How does a binder grip a stretch of β-structure where nonpolar side chains sit among aspartates and lysines? It has to cover the greasy surface without stripping water from charges it cannot compensate. That is the problem for this nanobody (VHH), whose target is a lipocalin-like domain-containing protein from Mesorhizobium.

Target sequence: MPPGEDVPAKYVAFSGIWGGQLDGMYDGKLAVLTITRGGNVTATYAWGDVADNKPGVADGEGKIFGNTLKLRRLPNGADVSAVIQADGTLAVTYGLADRTYTGTFTKQ

Starting nanobody: QWQLVESGGGLVQAGGSLRLSCTASGFTFSKHTMGWYRQTAGNEREWVALILNIDIKLYADSVKGRFTISRDNAKNTVYLQMNSLKPEDTAVYYCATSKSRDYSDPDYWGQGTPVTVSS

Predicted complex (target, then binder):
């Protein structure tokens, strides 16, 4: 673990393991593992079934801009973004093909 | 060569509990996502639970709140604690893993352990 860097508090708020349900039914987990001073992120996203999509896990990279974390496209073709909310939850958007799924994730 | 061996199945009355175990060999267990699946007669195997190498767990809706997946990397073993069992949980239970990250059709399977839940 490097010693304390000048990572803004607004970026540190994204750190940790987050979980919730997309459209109230599809489980997802987002683990934000590292965050740099410039808002670059390493993360793991894990999902159960999402519509016709199979369960899976992806390690990935992302970037924070403003209050939004946006992951690089996952191997299954999904685009995942998360907006940090004032109440400390994440508003997560999962886009796959021409469909969009949304959910509120809480820190685990 | 990769091997997975399930154990702990049996006959139990509805409302009872069982703990399944799956011991792995031939690969670096601690780096792999492990899954539990089950198959009823005349049906395709269905996903039950996943556990990642970082202690993240996912469950099928039908078992949430009743089943708990866990792992012990020192023993190369994944577990499924099944509580509040129902006759609908009667199935052959398999552990599985994959080199790919597509756990709907895993590459490596155990032989299965039968579970029967009686009324």
């Amino acid at each position: 673990m490097p010693p304390g860097e000048d990572v803004p508090a607004k970026y540190v708020a994204f750190s940790g393991i987050w979980g919730g349900q997309l459209d109230g039914m599809y489980d997802g987990k987002l683990a934000v593992l590292t965050i740099t001073r410039g808002g670059n992120v390493t993360a793991t996203y894990a999902w159960g079934d999402v519509a016709d999509n199979k369960p899976g896990v992806a390690d990935g990279e992302g970037k924070i801009f403003g209050n939004t974390l946006k992951l690089r496209r996952l191997p299954n073709g999904a685009d995942v973004s998360a907006v940090i909310q004032a109440d400390g939850t994440l508003a997560v958007t999962y886009g796959l093909a021409d469909r969009t799924y949304t959910g509120t994730f809480t820190k685990q | 060569q990769w091997q997975l061996v399930e154990s702990g199945g049996g006959l139990v009355q509805a409302g009872g509990s069982l703990r399944l175990s799956c011991t792995a060999s031939g690969f670096t267990f601690s780096k792999h996502t492990m899954g539990w699946y089950r198959q009823t007669a005349g049906n395709e195997r269905e996903w039950v639970a996943l556990i990642l190498n970082i202690d993240i767990k996912l469950y099928a809706d039908s078992v949430k709140g009743r089943f708990t997946i866990s792992r012990d990397n020192a023993k190369n073993t994944v577990y499924l604690q099944m509580n509040s069992l129902k006759p609908e949980d009667t199935a052959v239970y398999y552990c599985a893993t994959s080199k790919s990250r597509d756990y709907s059709d895993p590459d490596y399977w155990g032989q299965g352990t039968p579970v029967t839940v009686s009324s």

Nothing here is measured: the structures and all effects on binding are a model's predictions. Each mutant is built on, and compared with, the current lead, initially the starting nanobody. Substitutions are always in the binder.

## Mutant 1: T33A

With T33A, predicted binding is weaker. The CDR1 threonine only grazes target Val57, yet the alanine mutant cannot be placed reliably on the target. So light a contact does not readily explain the loss, and Thr33 stays.

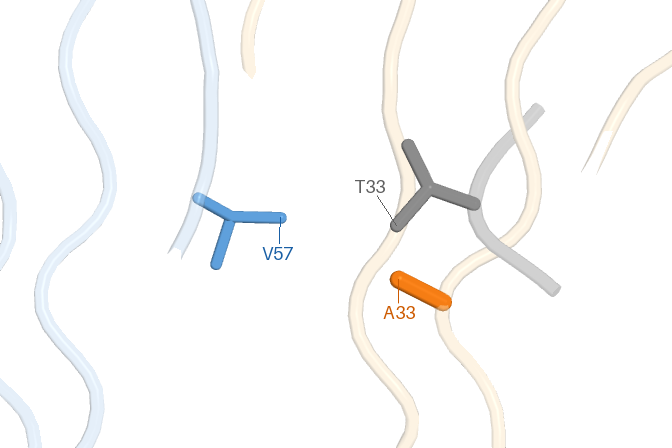
T33A beside target Val57, with the old side chain gray, the new one orange and the target blue, as in all close-ups. In every panel, a dashed line is a polar contact in that particular model; a bond that most other predictions lack is treated as absent in the text.

## Mutant 2: I56T

I56T is predicted to destabilize the complex. In CDR2, Ile56 rests against target Ile17 and Lys29. Threonine keeps the β-branch but is smaller and more polar, so it probably covers this patch less well, although its binding geometry is uncertain.

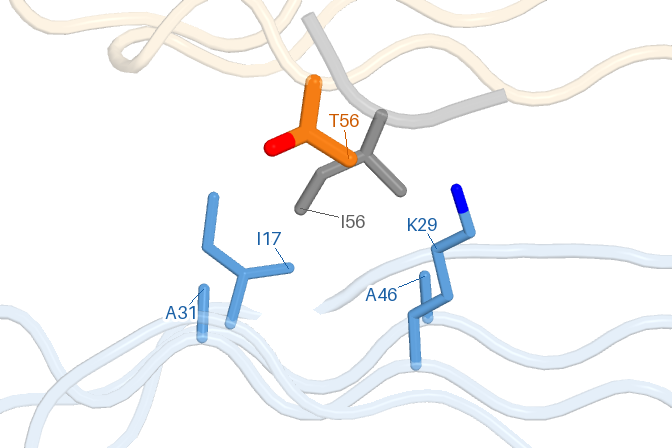
I56T with target Ile17, Lys29, Ala31 and Ala46.

## Mutant 3: D102Y

The modelled interface improves greatly with D102Y, which becomes the current lead. The CDR3 aspartate has no lasting partner, whereas tyrosine lies against target Trp47, Ala58, Pro75 and Asn76. Neighbouring binder Tyr103 also gains a backbone-to-backbone hydrogen bond with target Val57. The ring plausibly buries surface and helps hold CDR3 against that strand.

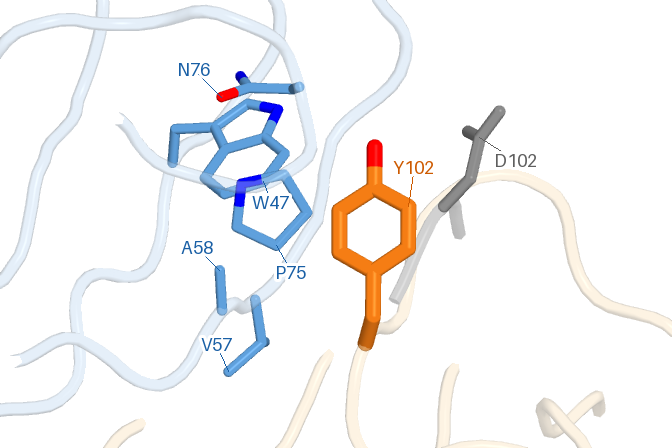
D102Y, with the old binder laid onto the new pose, near target Trp47, Ala58, Pro75 and Asn76.

## Mutant 4: L58R

Computed binding goes down sharply with L58R. Leu58 in CDR2 sits among target Asp27, Lys29, Ala46 and Trp47, while the arginine mutant has no dependable placement. Despite the nearby aspartate, a charge is probably costly in this partly nonpolar site beside a lysine.

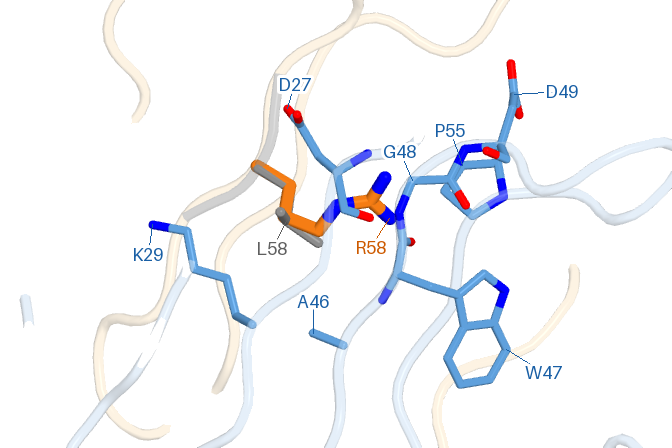
L58R laid onto the earlier design's pose, near target Asp27, Lys29, Ala46 and Trp47.

## Mutant 5: L58M

L58M makes the modelled interaction stronger and is carried forward. Methionine meets the same target residues as leucine, so the contacts alone do not explain the gain. Its flexible, unbranched chain may fit the space better while remaining nonpolar.

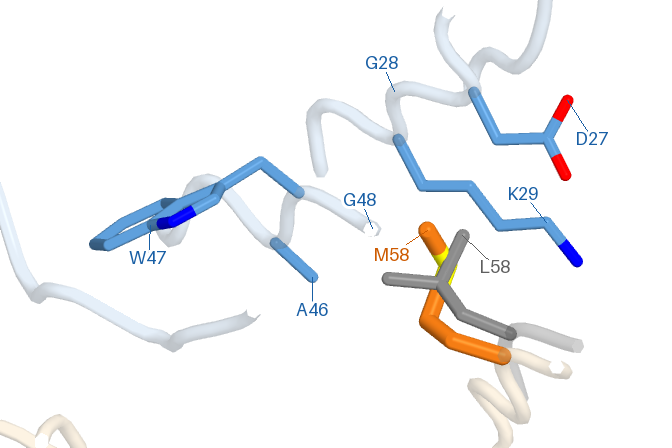
L58M among target Asp27, Lys29, Ala46 and Trp47.

## Mutant 6: Y102L

Y102L leaves predicted binding essentially unchanged. Leucine retains the contact with target Ala58 but gives up Pro75 and Asn76. Nonpolar coverage near Ala58 may therefore matter more than aromaticity or reach. The current lead keeps its tyrosine.

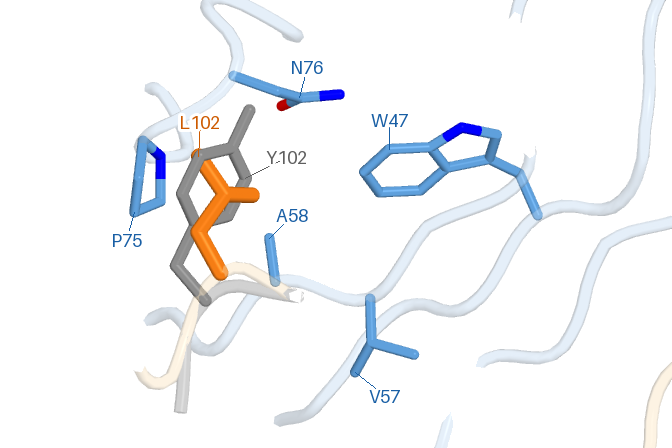
Y102L near target Ala58, Pro75 and Asn76.

## Mutant 7: I56Q

With I56Q, the modelled interface deteriorates badly. Glutamine still meets target Ile17 and Lys29, and even hydrogen-bonds to the latter. However, binder Lys57 loses its backbone hydrogen bond to that lysine, and binder Tyr103 its packing against target Val57. The new polar contact seemingly cannot repay these losses and the cost of desolvating an amide.

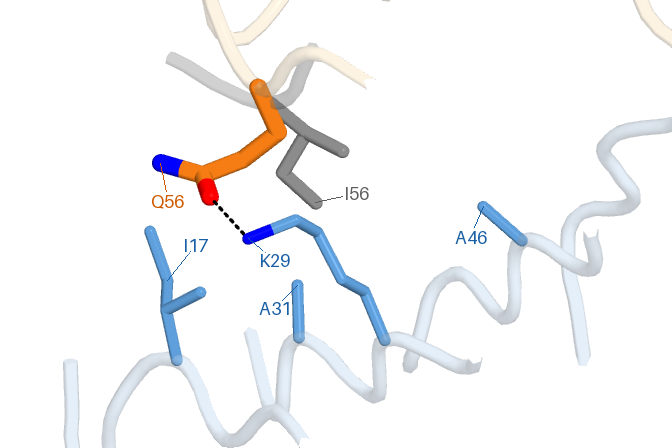
I56Q beside target Ile17 and Lys29.

## Mutant 8: Y102W

Predicted binding is weaker for Y102W. Tryptophan keeps target Ala58 and Pro75 but loses Asn76. Leucine also loses that contact without penalty, so the likelier cause is an awkward fit of the larger indole.

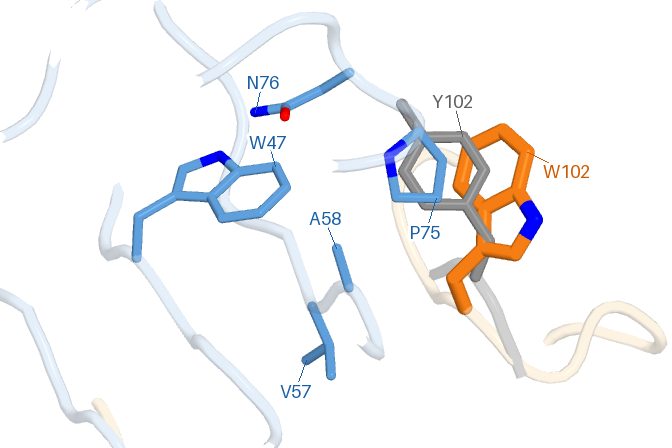
Y102W with target Trp47, Ala58, Pro75 and Asn76.

## Mutant 9: L52N/Y102D/Y103L

L52N/Y102D/Y103L is predicted to destabilize the complex severely. In the binder, Asn52 keeps target Val57 but loses Ala46, and Asp102 puts a charge against target Ala58 and Pro75. Binder Leu103 preserves the main-chain hydrogen bond to Val57, though not the packing. Undoing D102Y is a reasonable suspect, but the substitutions' shares cannot be separated here.

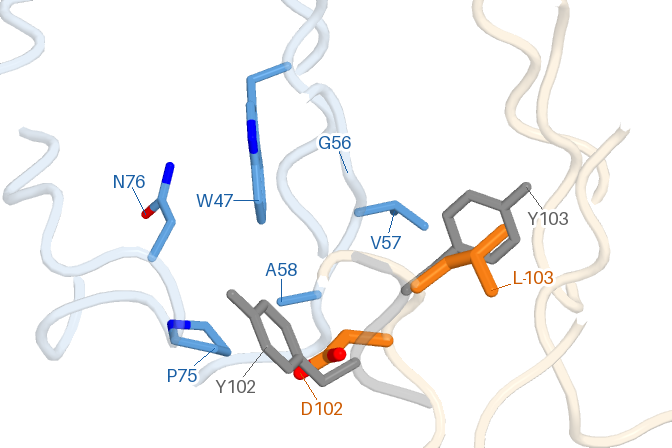
Y102D/Y103L near target Val57, Ala58, Pro75 and Asn76.

## Mutant 10: T33F/D55R/Y102T

For T33F/D55R/Y102T, the modelled interaction gets much weaker. Binder Phe33 leans on target Val57, and binder Arg55 reaches target Ile17 while hydrogen-bonding to Lys29 and Gln108. Meanwhile, binder Thr102 only skims the tyrosine's site, and binder Leu52 loses target Ala46 and Val57. The new contacts apparently fail to replace the old, with no single substitution clearly responsible.

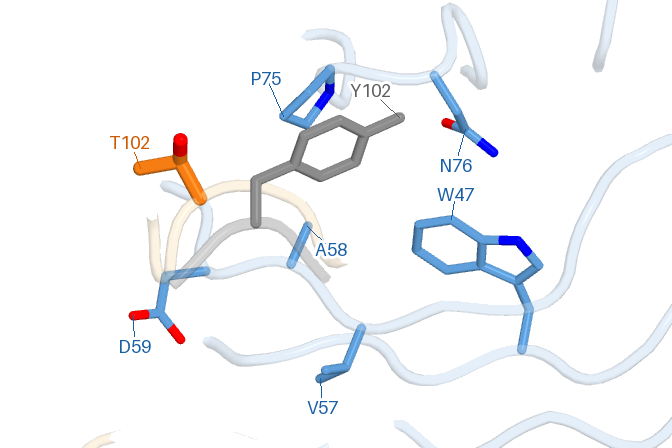
Y102T with target Val57, Ala58, Asp59 and Pro75.

## Mutant 11: M58F

M58F sends computed binding far down. Methionine nestles among target Asp27, Lys29, Ala46 and Trp47, but with phenylalanine the model finds no convincing arrangement. Hydrophobicity alone seems insufficient, and a rigid ring may not fit where the aliphatic chains do.

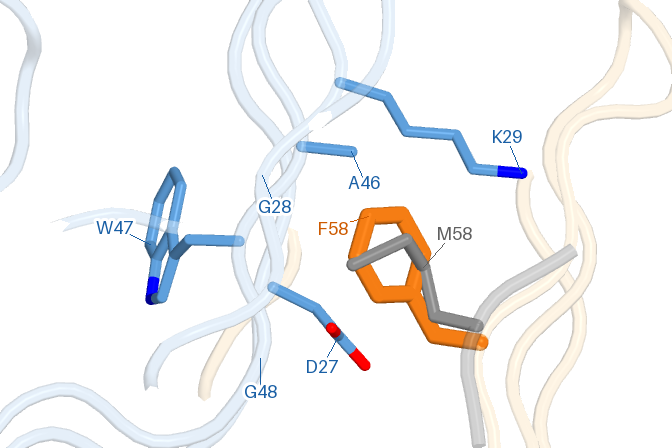
M58F among target Asp27, Lys29, Ala46 and Trp47.

## Mutant 12: L52W

The modelled interface deteriorates with L52W. Leucine covers target Ala46 and Val57, whereas tryptophan finds no stable partner. Binder Ile56 also loses its packing and binder Lys57 its backbone hydrogen bond, while binder Asp55 takes up contacts with target Ile17 and Lys29. This suggests that the extra bulk shifts CDR2.

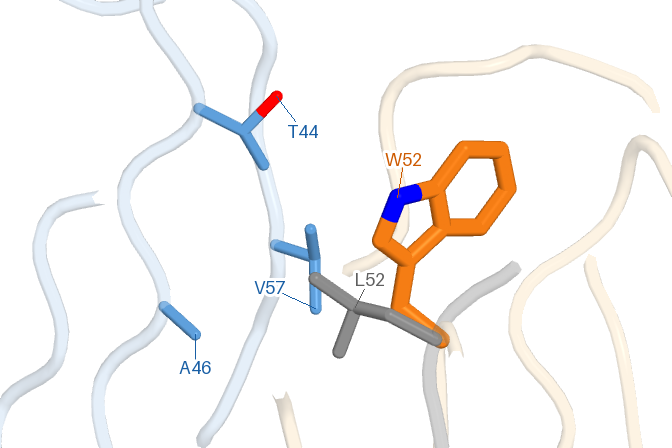
L52W near target Thr44, Ala46 and Val57.

## Mutant 13: T33I/M58Q/Y103I

Predicted binding is far weaker with T33I/M58Q/Y103I. The complex is too uncertain to assign new contacts. Putting an amide where methionine meets target Ala46 and Trp47 could be costly, but the other substitutions both alter residues near target Val57 and may contribute.

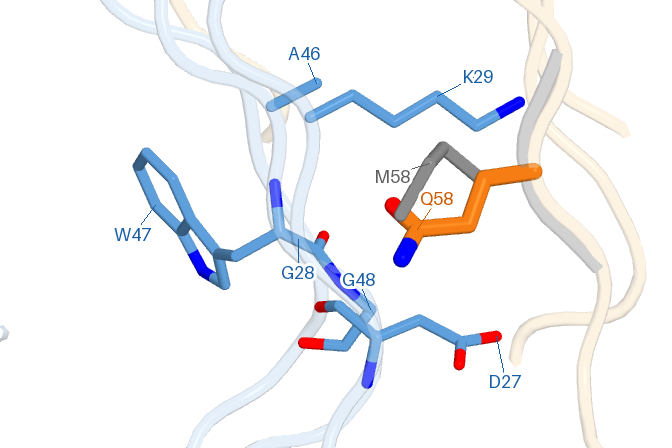
M58Q laid onto the earlier design's pose, near target Asp27, Lys29, Ala46 and Trp47.

## Mutant 14: T33V/L52T/K57T

T33V/L52T/K57T is predicted to stabilize the complex, and all three substitutions join the current lead. Binder Val33 now sits against target Val57, which binder Thr52 also contacts while giving up target Ala46. Binder Thr57 keeps the backbone hydrogen bond to target Lys29. In CDR3, Asp105 gains contact with target Lys54, although Tyr103 loses its packing on Val57. Better coverage from valine, or less positive charge near Lys29, might help, but the gain belongs to the set.

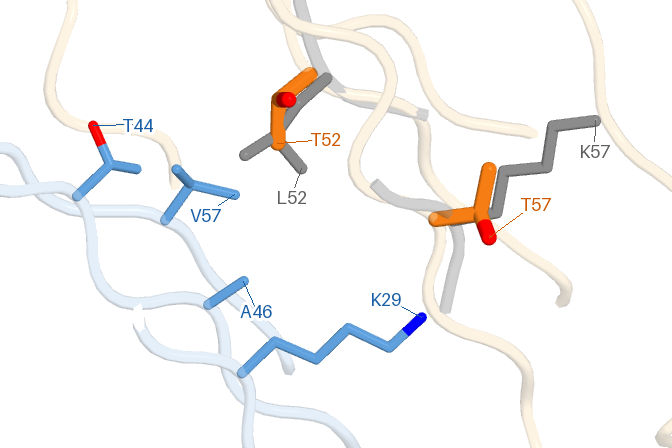
L52T/K57T with target Lys29, Thr44, Ala46 and Val57.

## Mutant 15: I56F

With I56F, computed binding goes down steeply. Isoleucine in the current lead contacts target Lys29, and phenylalanine adds Ile17, Leu30 and Ala31. Elsewhere, binder Trp47, Met58 and Asp105 lose contact with target Asp49, Gly28 and Lys54, respectively. The ring may gain local contact at the expense of the overall fit.

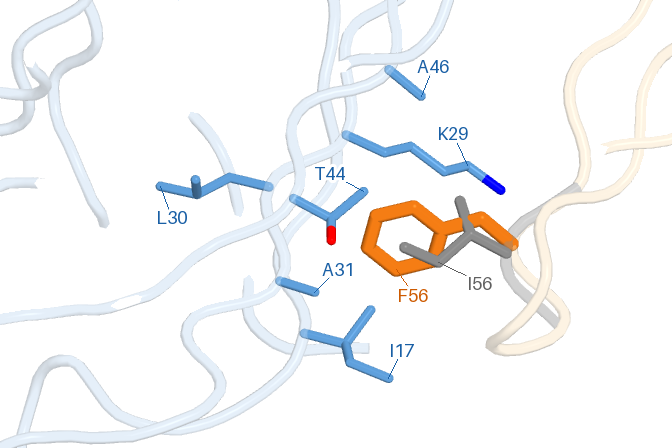
I56F beside target Ile17, Lys29, Leu30 and Ala31.

## Mutant 16: I56E/Y102W/S104N

I56E/Y102W/S104N makes the modelled interaction much weaker. No trustworthy geometry emerges, so new contacts are unknown. Earlier mutants cast suspicion on both the polar residue at binder position 56 and the tryptophan at 102. The effect of replacing Ser104, which only brushes target Lys54 and Pro55, is unresolved.

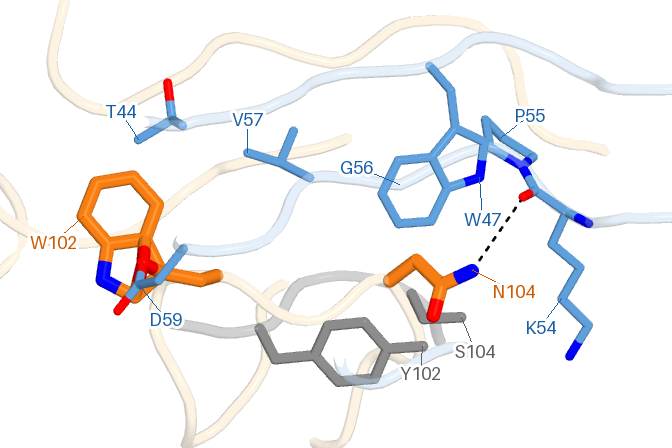
Y102W/S104N near target Trp47, Lys54, Pro55 and Val57.

## What the predictions favor

The best design of the series carries T33V/L52T/K57T/L58M/D102Y. Its predicted binding is far stronger than the starting nanobody's, and its interface is modelled with confidence.

Final sequence: QWQLVESGGGLVQAGGSLRLSCTASGFTFSKHVMGWYRQTAGNEREWVALITNIDITMYADSVKGRFTISRDNAKNTVYLQMNSLKPEDTAVYYCATSKSRYYSDPDYWGQGTPVTVSS

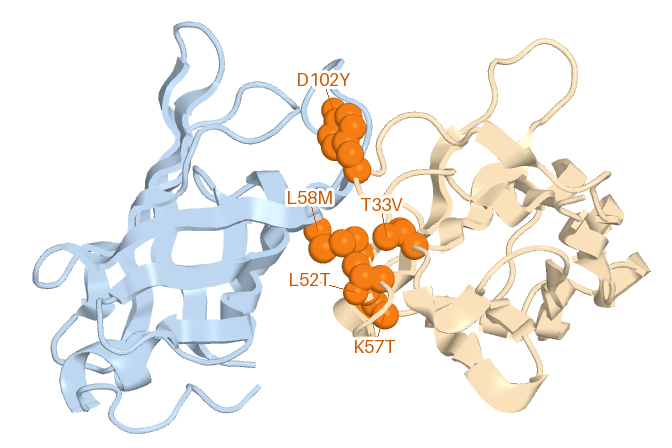
The whole final complex, with the target pale blue, the binder pale orange and side chains that differ from the start as orange spheres.

The predictions favor nonpolar side chains of the right size at three binder positions. Position 102 does best with tyrosine or leucine over target Ala58. Position 58 prefers methionine to leucine against target Ala46 and Trp47. Position 56, beside target Lys29, prefers isoleucine to every alternative tried.

Around these, binder Val33, Thr52 and Thr57 are favored as a group, and backbone hydrogen bonds tie binder Thr57 to target Lys29 and binder Tyr103 to target Val57. Framework Trp47 covers target Gly48, Asp49 and Pro55, while binder Lys64, Arg101 and Asp105 form salt bridges with target Asp27, Asp59 and Lys54, respectively, though no mutant tests these four binder residues.

The predictions argue against polar replacements at binder position 56, arginine at 58 and aspartate at 102. They also disfavor oversized rings, namely phenylalanine at 56 or 58 and tryptophan at 52 or 102, even where the larger side chain touches more of the target.